Designing a minibinder against the ADP-ribose pyrophosphatase YjhB

The surface this binder covered on YjhB, a NUDIX-family ADP-ribose pyrophosphatase, was mostly a stretch of beta sheet, bordered by loops and by a helix bearing a tryptophan. All structures and binding effects described here were computed, and none was measured.

Target sequence: MGPAPQHHFGVYARIRDADRILLIHKTRGPYTGLLDLPGGSPEPGESWSDTLERELQEELGLHLATVGHFKPFALHVRTTSTGAPINFHHRGVFLDLPRPPTAPSTLVSPDTAGWQWFDTSTDDKTHLSPVVQAVLAL

Starting binder, 84 residues: MALKDFLEFNSEEQIEFLKDMIKQNPEYTSKLNKILELLKKKAKDKKVSESAADFFYKFMTSSSDKEAESAIESFLKELEKEEE

Folding the sequences together gives this model.
Amino acid sequence: MGPAPQHHFGVYARIRDADRILLIHKTRGPYTGLLDLPGGSPEPGESWSDTLERELQEELGLHLATVGHFKPFALHVRTTSTGAPINFHHRGVFLDLPRPPTAPSTLVSPDTAGWQWFDTSTDDKTHLSPVVQAVLAL
Amino acid sequence: MALKDFLEFNSEEQIEFLKDMIKQNPEYTSKLNKILELLKKKAKDKKVSESAADFFYKFMTSSSDKEAESAIESFLKELEKEEE
């Protein structure tokens, strides 16, 4: 018998500066140790815009207007970042956002140990989360 | 919460969202393509637009494969009824 199915819905930002995207370092969950999009799950009563504004402030210290059209992604992840078997259905929406007017903060949240700009044309893609990989293929 | 966000999609946005869903969900390709064809035909119908938003919400936030499949089948059945 394989692992029991798990399902997760989240709201994410693809923050872009030319060929770079702003990613966070994951510290827990099936993507531990990978670079992932900033974001998270809605709290009760939140719109997607509310969710993104809260998550961007918490993870990056950023205040950005969440203007535009959200696009879906859906993943079926069968192996965690550490190689353990999992049965993980990760669905979500993401929004393209421009370069922020201020640099992200150095604050650390429970879910992240920091951030970096990732250059999609030159940087090593071996440590990108399945979410980033799927979103870049769009 | 998330249903209100889906209700703000116009018909063109719903079709584009569905096209992206099809790319991301190969196990449901046949049924999702049928929904896409029918939704394109009925894009101006407000009742259909509201049903599409409900479908997107149920599918994207489902907590099991059975719930995801039920959302697809329920919406497809509703769209096929309105072909008459």

At the start, the binder's N-terminal loop lay against target Trp48 through Asp5, Phe6 and Phe9. Its first helix ran along target His69 to Ala74, with Phe17, Asp20 and Met21 gathered around target Pro72. Binder residues 59 to 62 covered the sheet near target Phe9 and Arg91, and binder Asp65 hydrogen-bonded to target His89. A script chose the substitutions, all in the binder, and each mutant was built from and compared with the incumbent, the best design up to that point.

1. F17Q lowered the predicted affinity. In the binder's first helix, Phe17 had rested against target Pro72 and Val93, whereas glutamine reached only Pro72. Binder Asp20 and Met21 also lost touch with that proline. A polar amide was probably a poor cover for this nonpolar patch, and the starting design remained the incumbent.

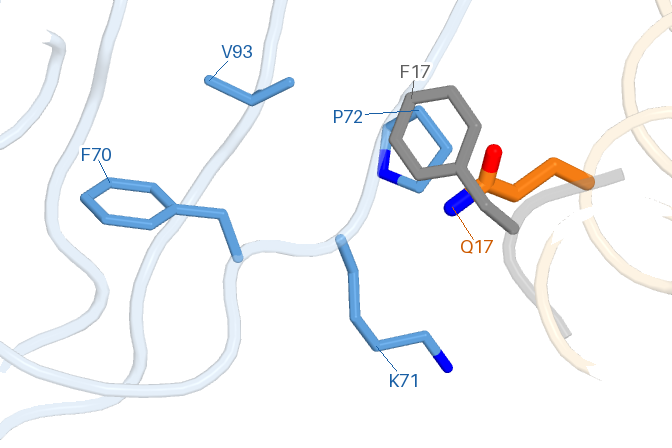
F17Q near target Phe70, Lys71, Pro72 and Val93, with the old side chain gray, the new one orange and target residues blue. These views use one predicted model apiece and draw its polar contacts as dashes; the text goes by what most predictions agree on, which may be fewer bonds.

2. D5I with E13L came out far behind in the prediction, and the mutant could not be placed reliably on the target. Binder Asp5 had nestled against target Ser47 and Trp48, hydrogen-bonding to the latter's backbone, while binder Glu13 had hydrogen-bonded to target His69. Hydrocarbon side chains cannot make such bonds, though the damage could not be apportioned between the two substitutions.

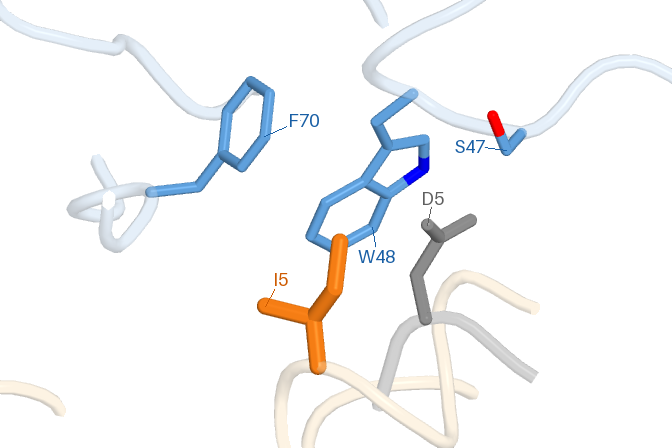
D5I beside target Ser47, Trp48 and Phe70.

3. F59Y raised the predicted affinity and became the incumbent. In the third helix, Phe59 had leaned on target Arg91, yet tyrosine only grazed Arg91 and Ala74, so its own contacts did not explain the gain. Elsewhere, binder Gln24 gained a hydrogen bond to the backbone of target Pro72, and the backbone of binder Met60 gained one to target His7. These may have outweighed losses that included binder Asp65's bond to target His89.

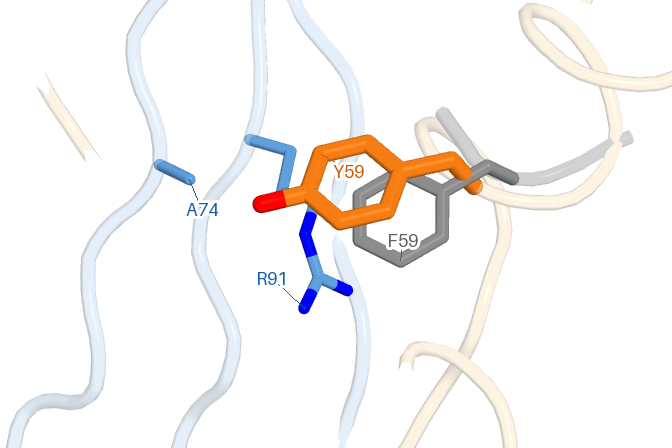
F59Y with target Ala74 and Arg91.

4. E13S with F17Y came out behind in the prediction. Serine gave up Glu13's contact with target His69. The binder shifted, and Tyr17 met target Pro72, Phe73 and Ala74 but not Val93. Binder Asp20 and Met21 again left Pro72, and Gln24 lost its bond there. Either substitution could have been responsible, and neither was kept.

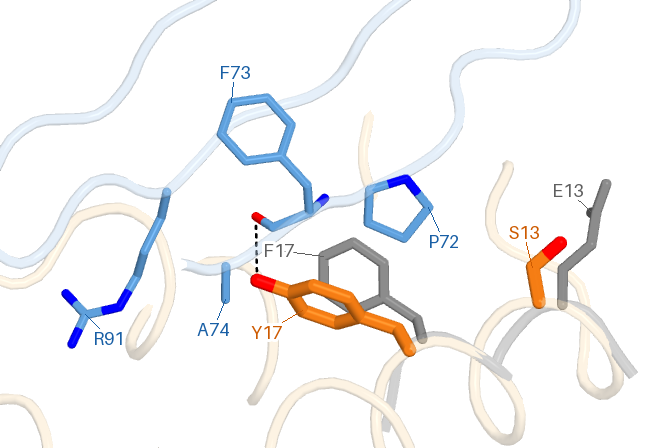
F17Y and E13S, with the old binder laid onto the new pose and target Pro72, Phe73, Ala74 and Arg91 drawn.

5. M1F with S64Y left the predicted affinity about the same. At the binder's N-terminus, phenylalanine kept methionine's contact with target Phe9 and added Pro42. Tyr64 settled against target Pro5, whereas serine had only brushed target His89 and Arg91. Extra aromatic contact at these edges brought no evident net benefit, so the incumbent stood.

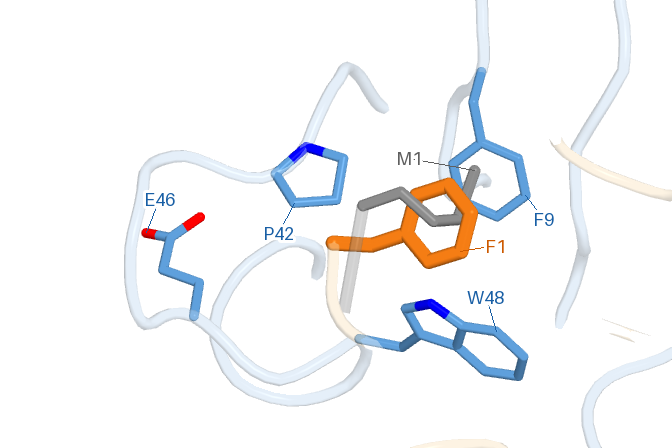
M1F among target Phe9, Pro42, Glu46 and Trp48.

6. M1L with S62N also finished about level in the prediction and was not adopted. Leu1 lost the contact with target Phe9. In the binder loop after the third helix, Asn62 lacked serine's side-chain hydrogen bond to target Arg91, but its backbone bonded to both Arg91 and target His7. Gains and losses may have cancelled, or these contacts may have mattered little.

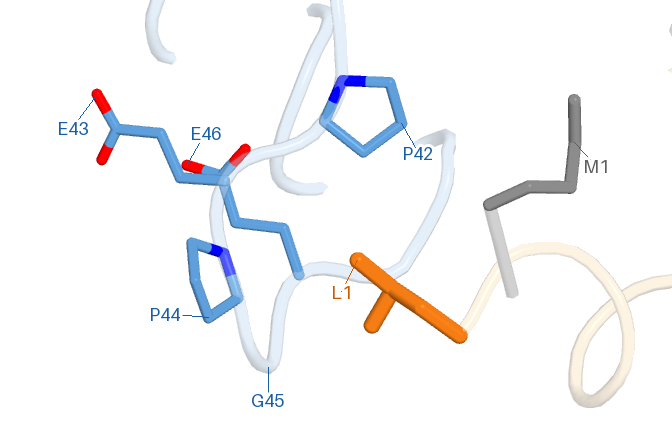
M1L, with the old binder laid onto the new pose, near target Pro42, Glu43, Pro44, Gly45 and Glu46.

7. With D65S, predicted affinity was lower. Asp65, in the fourth helix, had made only glancing contact with target His76 and His89, and serine made none that lasted. The hydrogen bonds from binder Gln24 to target Pro72 and from binder Met60 to target His7 both disappeared. The aspartate may therefore have helped seat the binder more than its light contacts suggested.

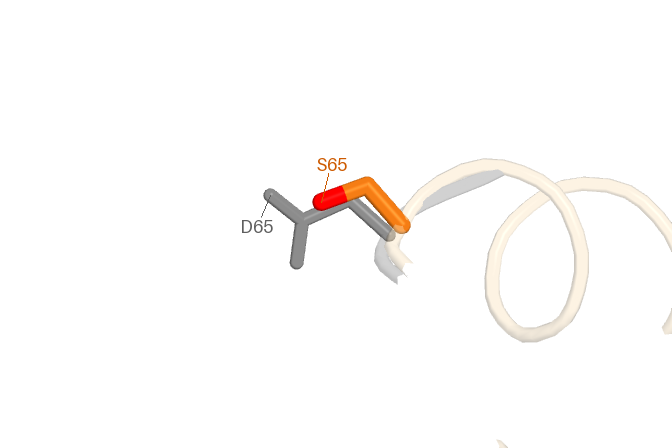
D65S, with the old binder laid onto the new pose and no target residue close enough to draw.

8. F9M made no appreciable difference to the predicted affinity. Methionine lay against target Trp48 just as the binder's Phe9 had, which suggested that a flexible nonpolar side chain could stand in for the ring in this loop. The incumbent kept its phenylalanine.

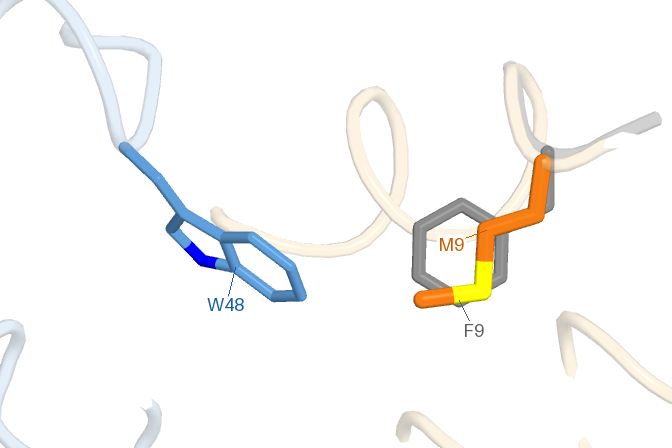
F9M against target Trp48.

9. T61I with A68R fell behind in the prediction. Ile61 lost threonine's faint contact with target His7. In the fourth helix, Arg68 pressed against target Arg91, which alanine had scarcely reached, bringing positive charges together. Binder Ser62 lost a hydrogen bond to Arg91, and binder Met60 lost its bond to His7. Repulsion was a plausible cause, although A68R was not tested alone.

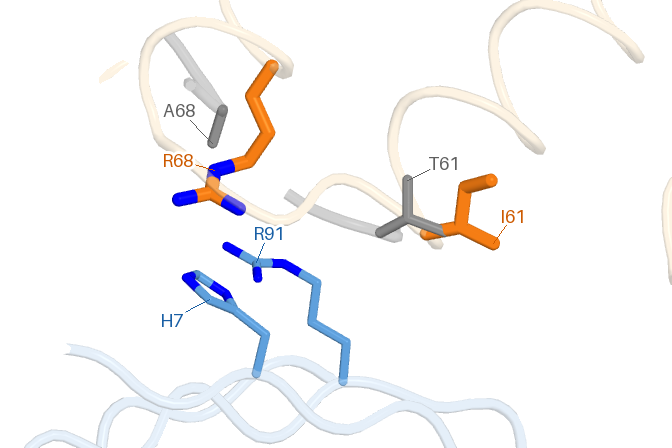
A68R and T61I near target His7 and Arg91.

10. D5M gave a far lower predicted affinity, with no dependable binding arrangement. Methionine is about as nonpolar as the isoleucine tried earlier, and this time position 5 changed alone. The likely loss was aspartate's hydrogen bond to the backbone of target Trp48. A carboxylate can accept bonds from exposed backbone NH groups, a job neither replacement could do well.

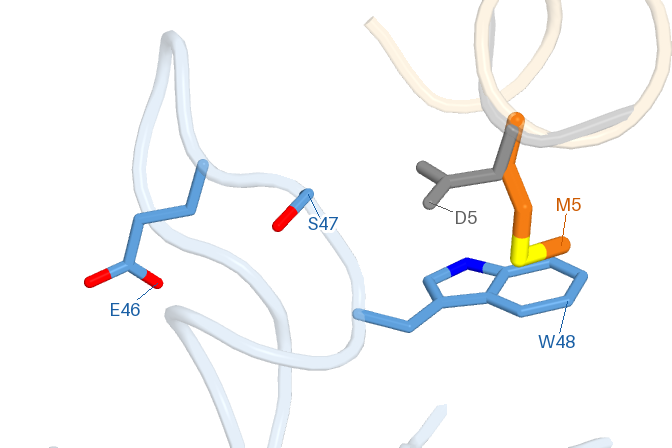
D5M, with the mutant laid onto the earlier design's pose, beside target Glu46, Ser47 and Trp48.

11. F9W came out behind in the prediction. Tryptophan preserved the contact with target Trp48, but the backbone of binder Met60 lost its hydrogen bond to target His7. Since methionine had been tolerated here, the bulkier ring may have disturbed the fit of the wider interface.

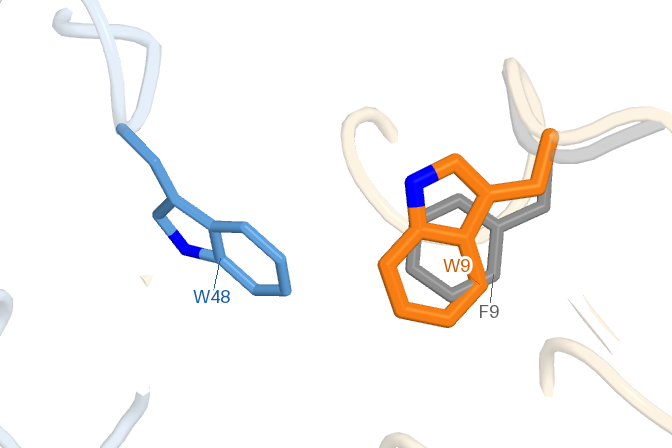
F9W next to target Trp48.

12. M60L came out ahead in the prediction and became the incumbent. Leucine, in the third helix, still covered target Phe9 and Pro72, but gave up Gly92 and the backbone bond to His7. The binder shifted: its Phe9 moved from target Trp48 to Pro72, and its Phe17 exchanged target Val93 for Phe73 and Ala74. The shorter, branched side chain probably allowed a better overall fit around Pro72.

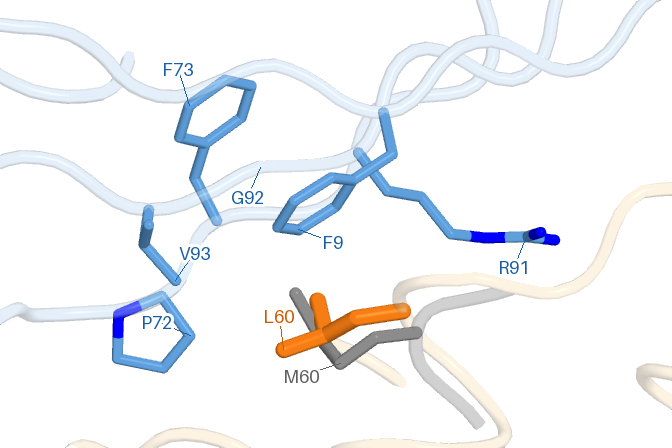
M60L among target Phe9, Pro72, Phe73, Arg91, Gly92 and Val93.

13. D65G sharply lowered the predicted affinity. In the incumbent's new position, Asp65 touched target Pro5 and hydrogen-bonded to target His7 through both side chain and backbone. Glycine held none of these contacts, and the binder slid, returning its Phe9 to target Trp48 and its Phe17 to target Val93. Together with D65S, this suggested that the aspartate steadied this end of the interface. Glycine may also have loosened the helix.

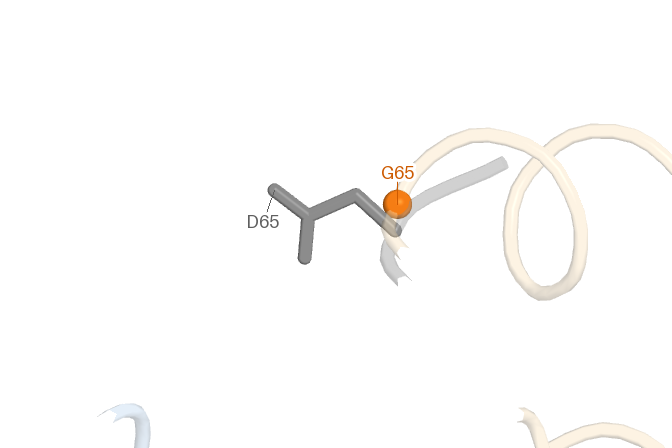
D65G, with the old binder laid onto the new pose and no target residue within drawing range.

14. For E8Y with A68V, predicted affinity was higher, and both were carried forward. In the N-terminal loop, Tyr8 kept glutamate's contact with target His69 and added a backbone-to-backbone hydrogen bond with target Phe70. Val68 lightly touched target His7 as well as Arg91, without adding charge. The backbones of binder Tyr59 and Ser62 also gained bonds to Arg91. Better backbone bonding may explain the gain, but neither substitution could be credited alone.

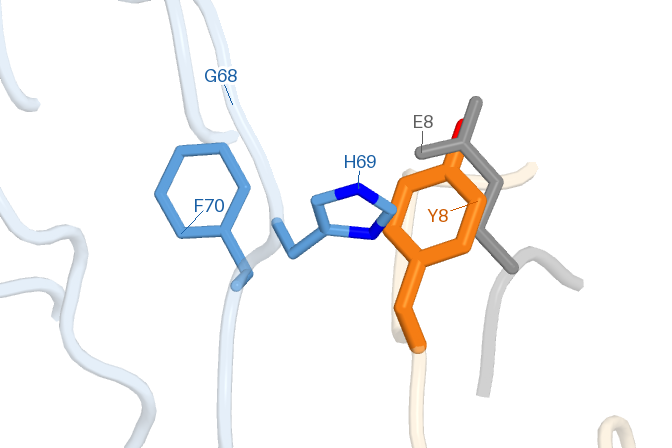
E8Y alongside target Gly68, His69 and Phe70.

15. A2G left the prediction essentially unchanged. Neither alanine nor glycine made lasting contact with the target from this spot near the binder's N-terminus, so removing a methyl group presumably had little to disturb. Ala2 stayed.

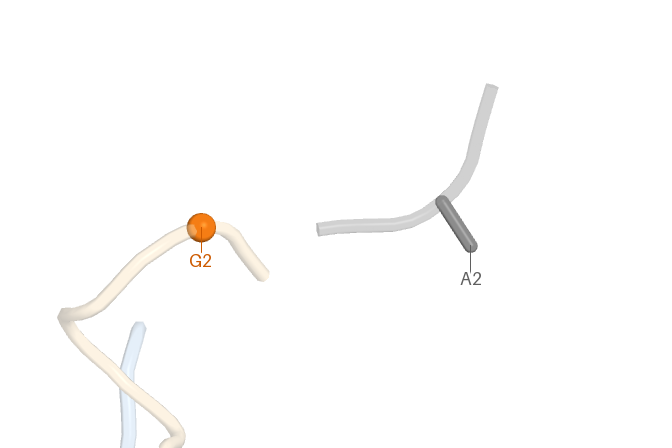
A2G, with the old binder laid onto the new pose and no target residue near enough to show.

16. Q24M with Y59Q finished far behind in the prediction, with no trustworthy placement on the target. Binder Gln24 had hydrogen-bonded to the backbone of target Ala74 while lying against Ala74 and Leu75. Binder Tyr59 had rested on target Arg91 and bonded to it through its backbone. The mutant removed an amide suited to a strand edge and a ring suited to arginine's flat face, and either loss could have been decisive.

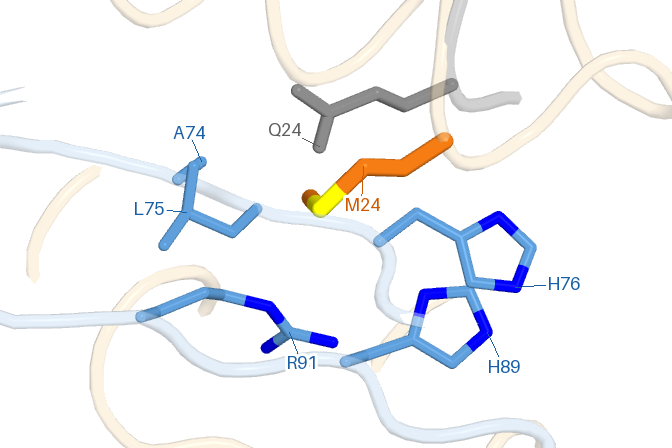
Q24M near target Ala74, Leu75, His76, His89 and Arg91.

17. F9L roughly tied with the incumbent in the prediction and did not replace it. Leucine took over the contact with target Pro72. Binder Tyr8 lost its backbone bond to target Phe70, while binder Gln24 moved its hydrogen bond from target Ala74 to His76. As with methionine, a nonpolar side chain of moderate size seemed sufficient.

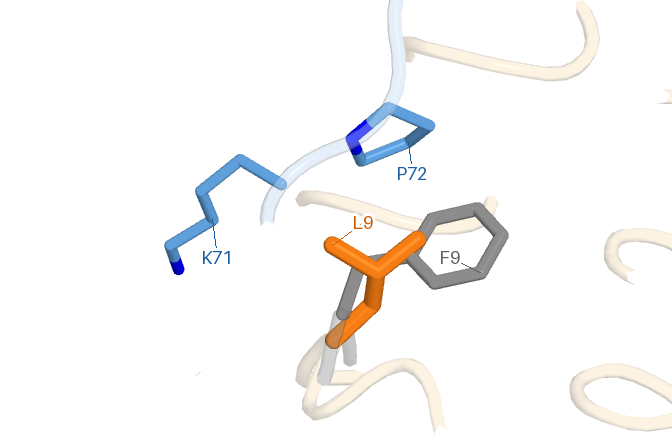
F9L beside target Lys71 and Pro72.

18. With L7Q and L60M, predicted affinity was far lower. Binder Leu7 had bridged target Trp48 and Pro72, whereas glutamine held neither. Met60 regained target Gly92, but the binder shifted, its Tyr8 leaving target His69 and Phe70 and its Phe9 leaving Pro72. Reversing the earlier gain at position 60 probably contributed, and a polar residue in the nonpolar bridge may have added to the cost.

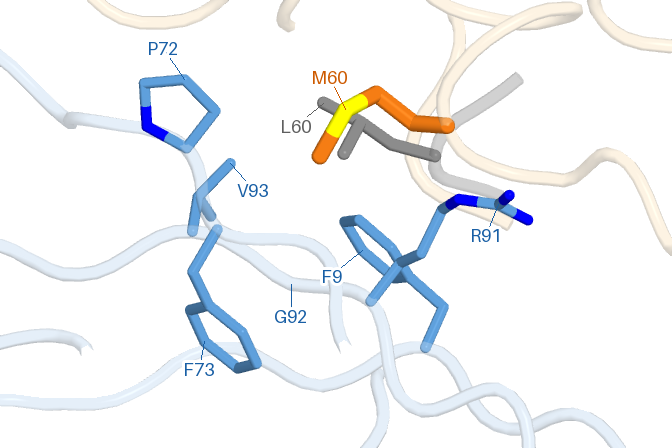
L60M among target Phe9, Pro72, Phe73, Arg91, Gly92 and Val93.

19. P26D lowered the predicted affinity. Pro26, in the binder loop after the first helix, had no lasting target contact, and aspartate formed a salt bridge with target Arg78, so the contacts did not explain the result. Perhaps proline's rigidity was worth more than the added charge pair. The substitution was dropped.

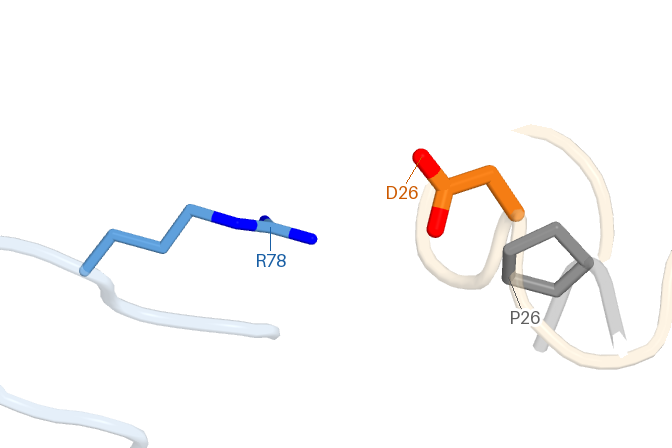
P26D with target Arg78.

The best design overall was mutant 14, carrying E8Y, F59Y, M60L and A68V. It came out far ahead of the starting binder in the prediction, with a confidently modelled interface.

Final sequence: MALKDFLYFNSEEQIEFLKDMIKQNPEYTSKLNKILELLKKKAKDKKVSESAADFFYKYLTSSSDKEVESAIESFLKELEKEEE

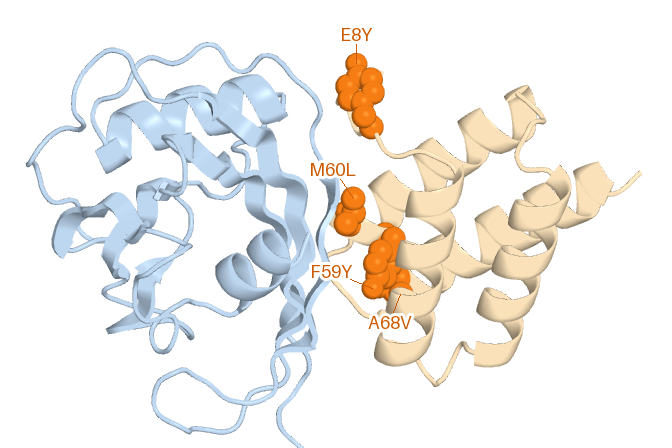
The final complex, with the target pale blue, the binder pale orange and side chains that differ from the start as orange spheres.

The predictions favored a nonpolar core around target Pro72, formed by binder Leu7, Phe9, Phe17 and Leu60 and extending to target Trp48 and Phe9. Leucine was preferred to methionine at binder position 60, and phenylalanine to glutamine at 17. Binder position 9 accepted phenylalanine, methionine or leucine, but fared worse with tryptophan.

Around that core, they favored polar anchors, most clearly binder Asp5 at target Trp48 and binder Asp65 at target His7. Tyrosine was preferred to phenylalanine at binder position 59, beside target Arg91. The final model also set binder Tyr8 along target His69 and Phe70, Glu13 in a salt bridge with target Lys71, and Gln24 against the backbone of target Ala74, though these positions were only changed in pairs.

The predictions argued against nonpolar replacements for Asp5, shrinking Asp65, exchanging Pro26 for aspartate and, less certainly, placing a positive charge beside target Arg91. Added contacts at the rim offered little on their own, and the favored design combined a well-fitted nonpolar center with hydrogen bonds along its edges.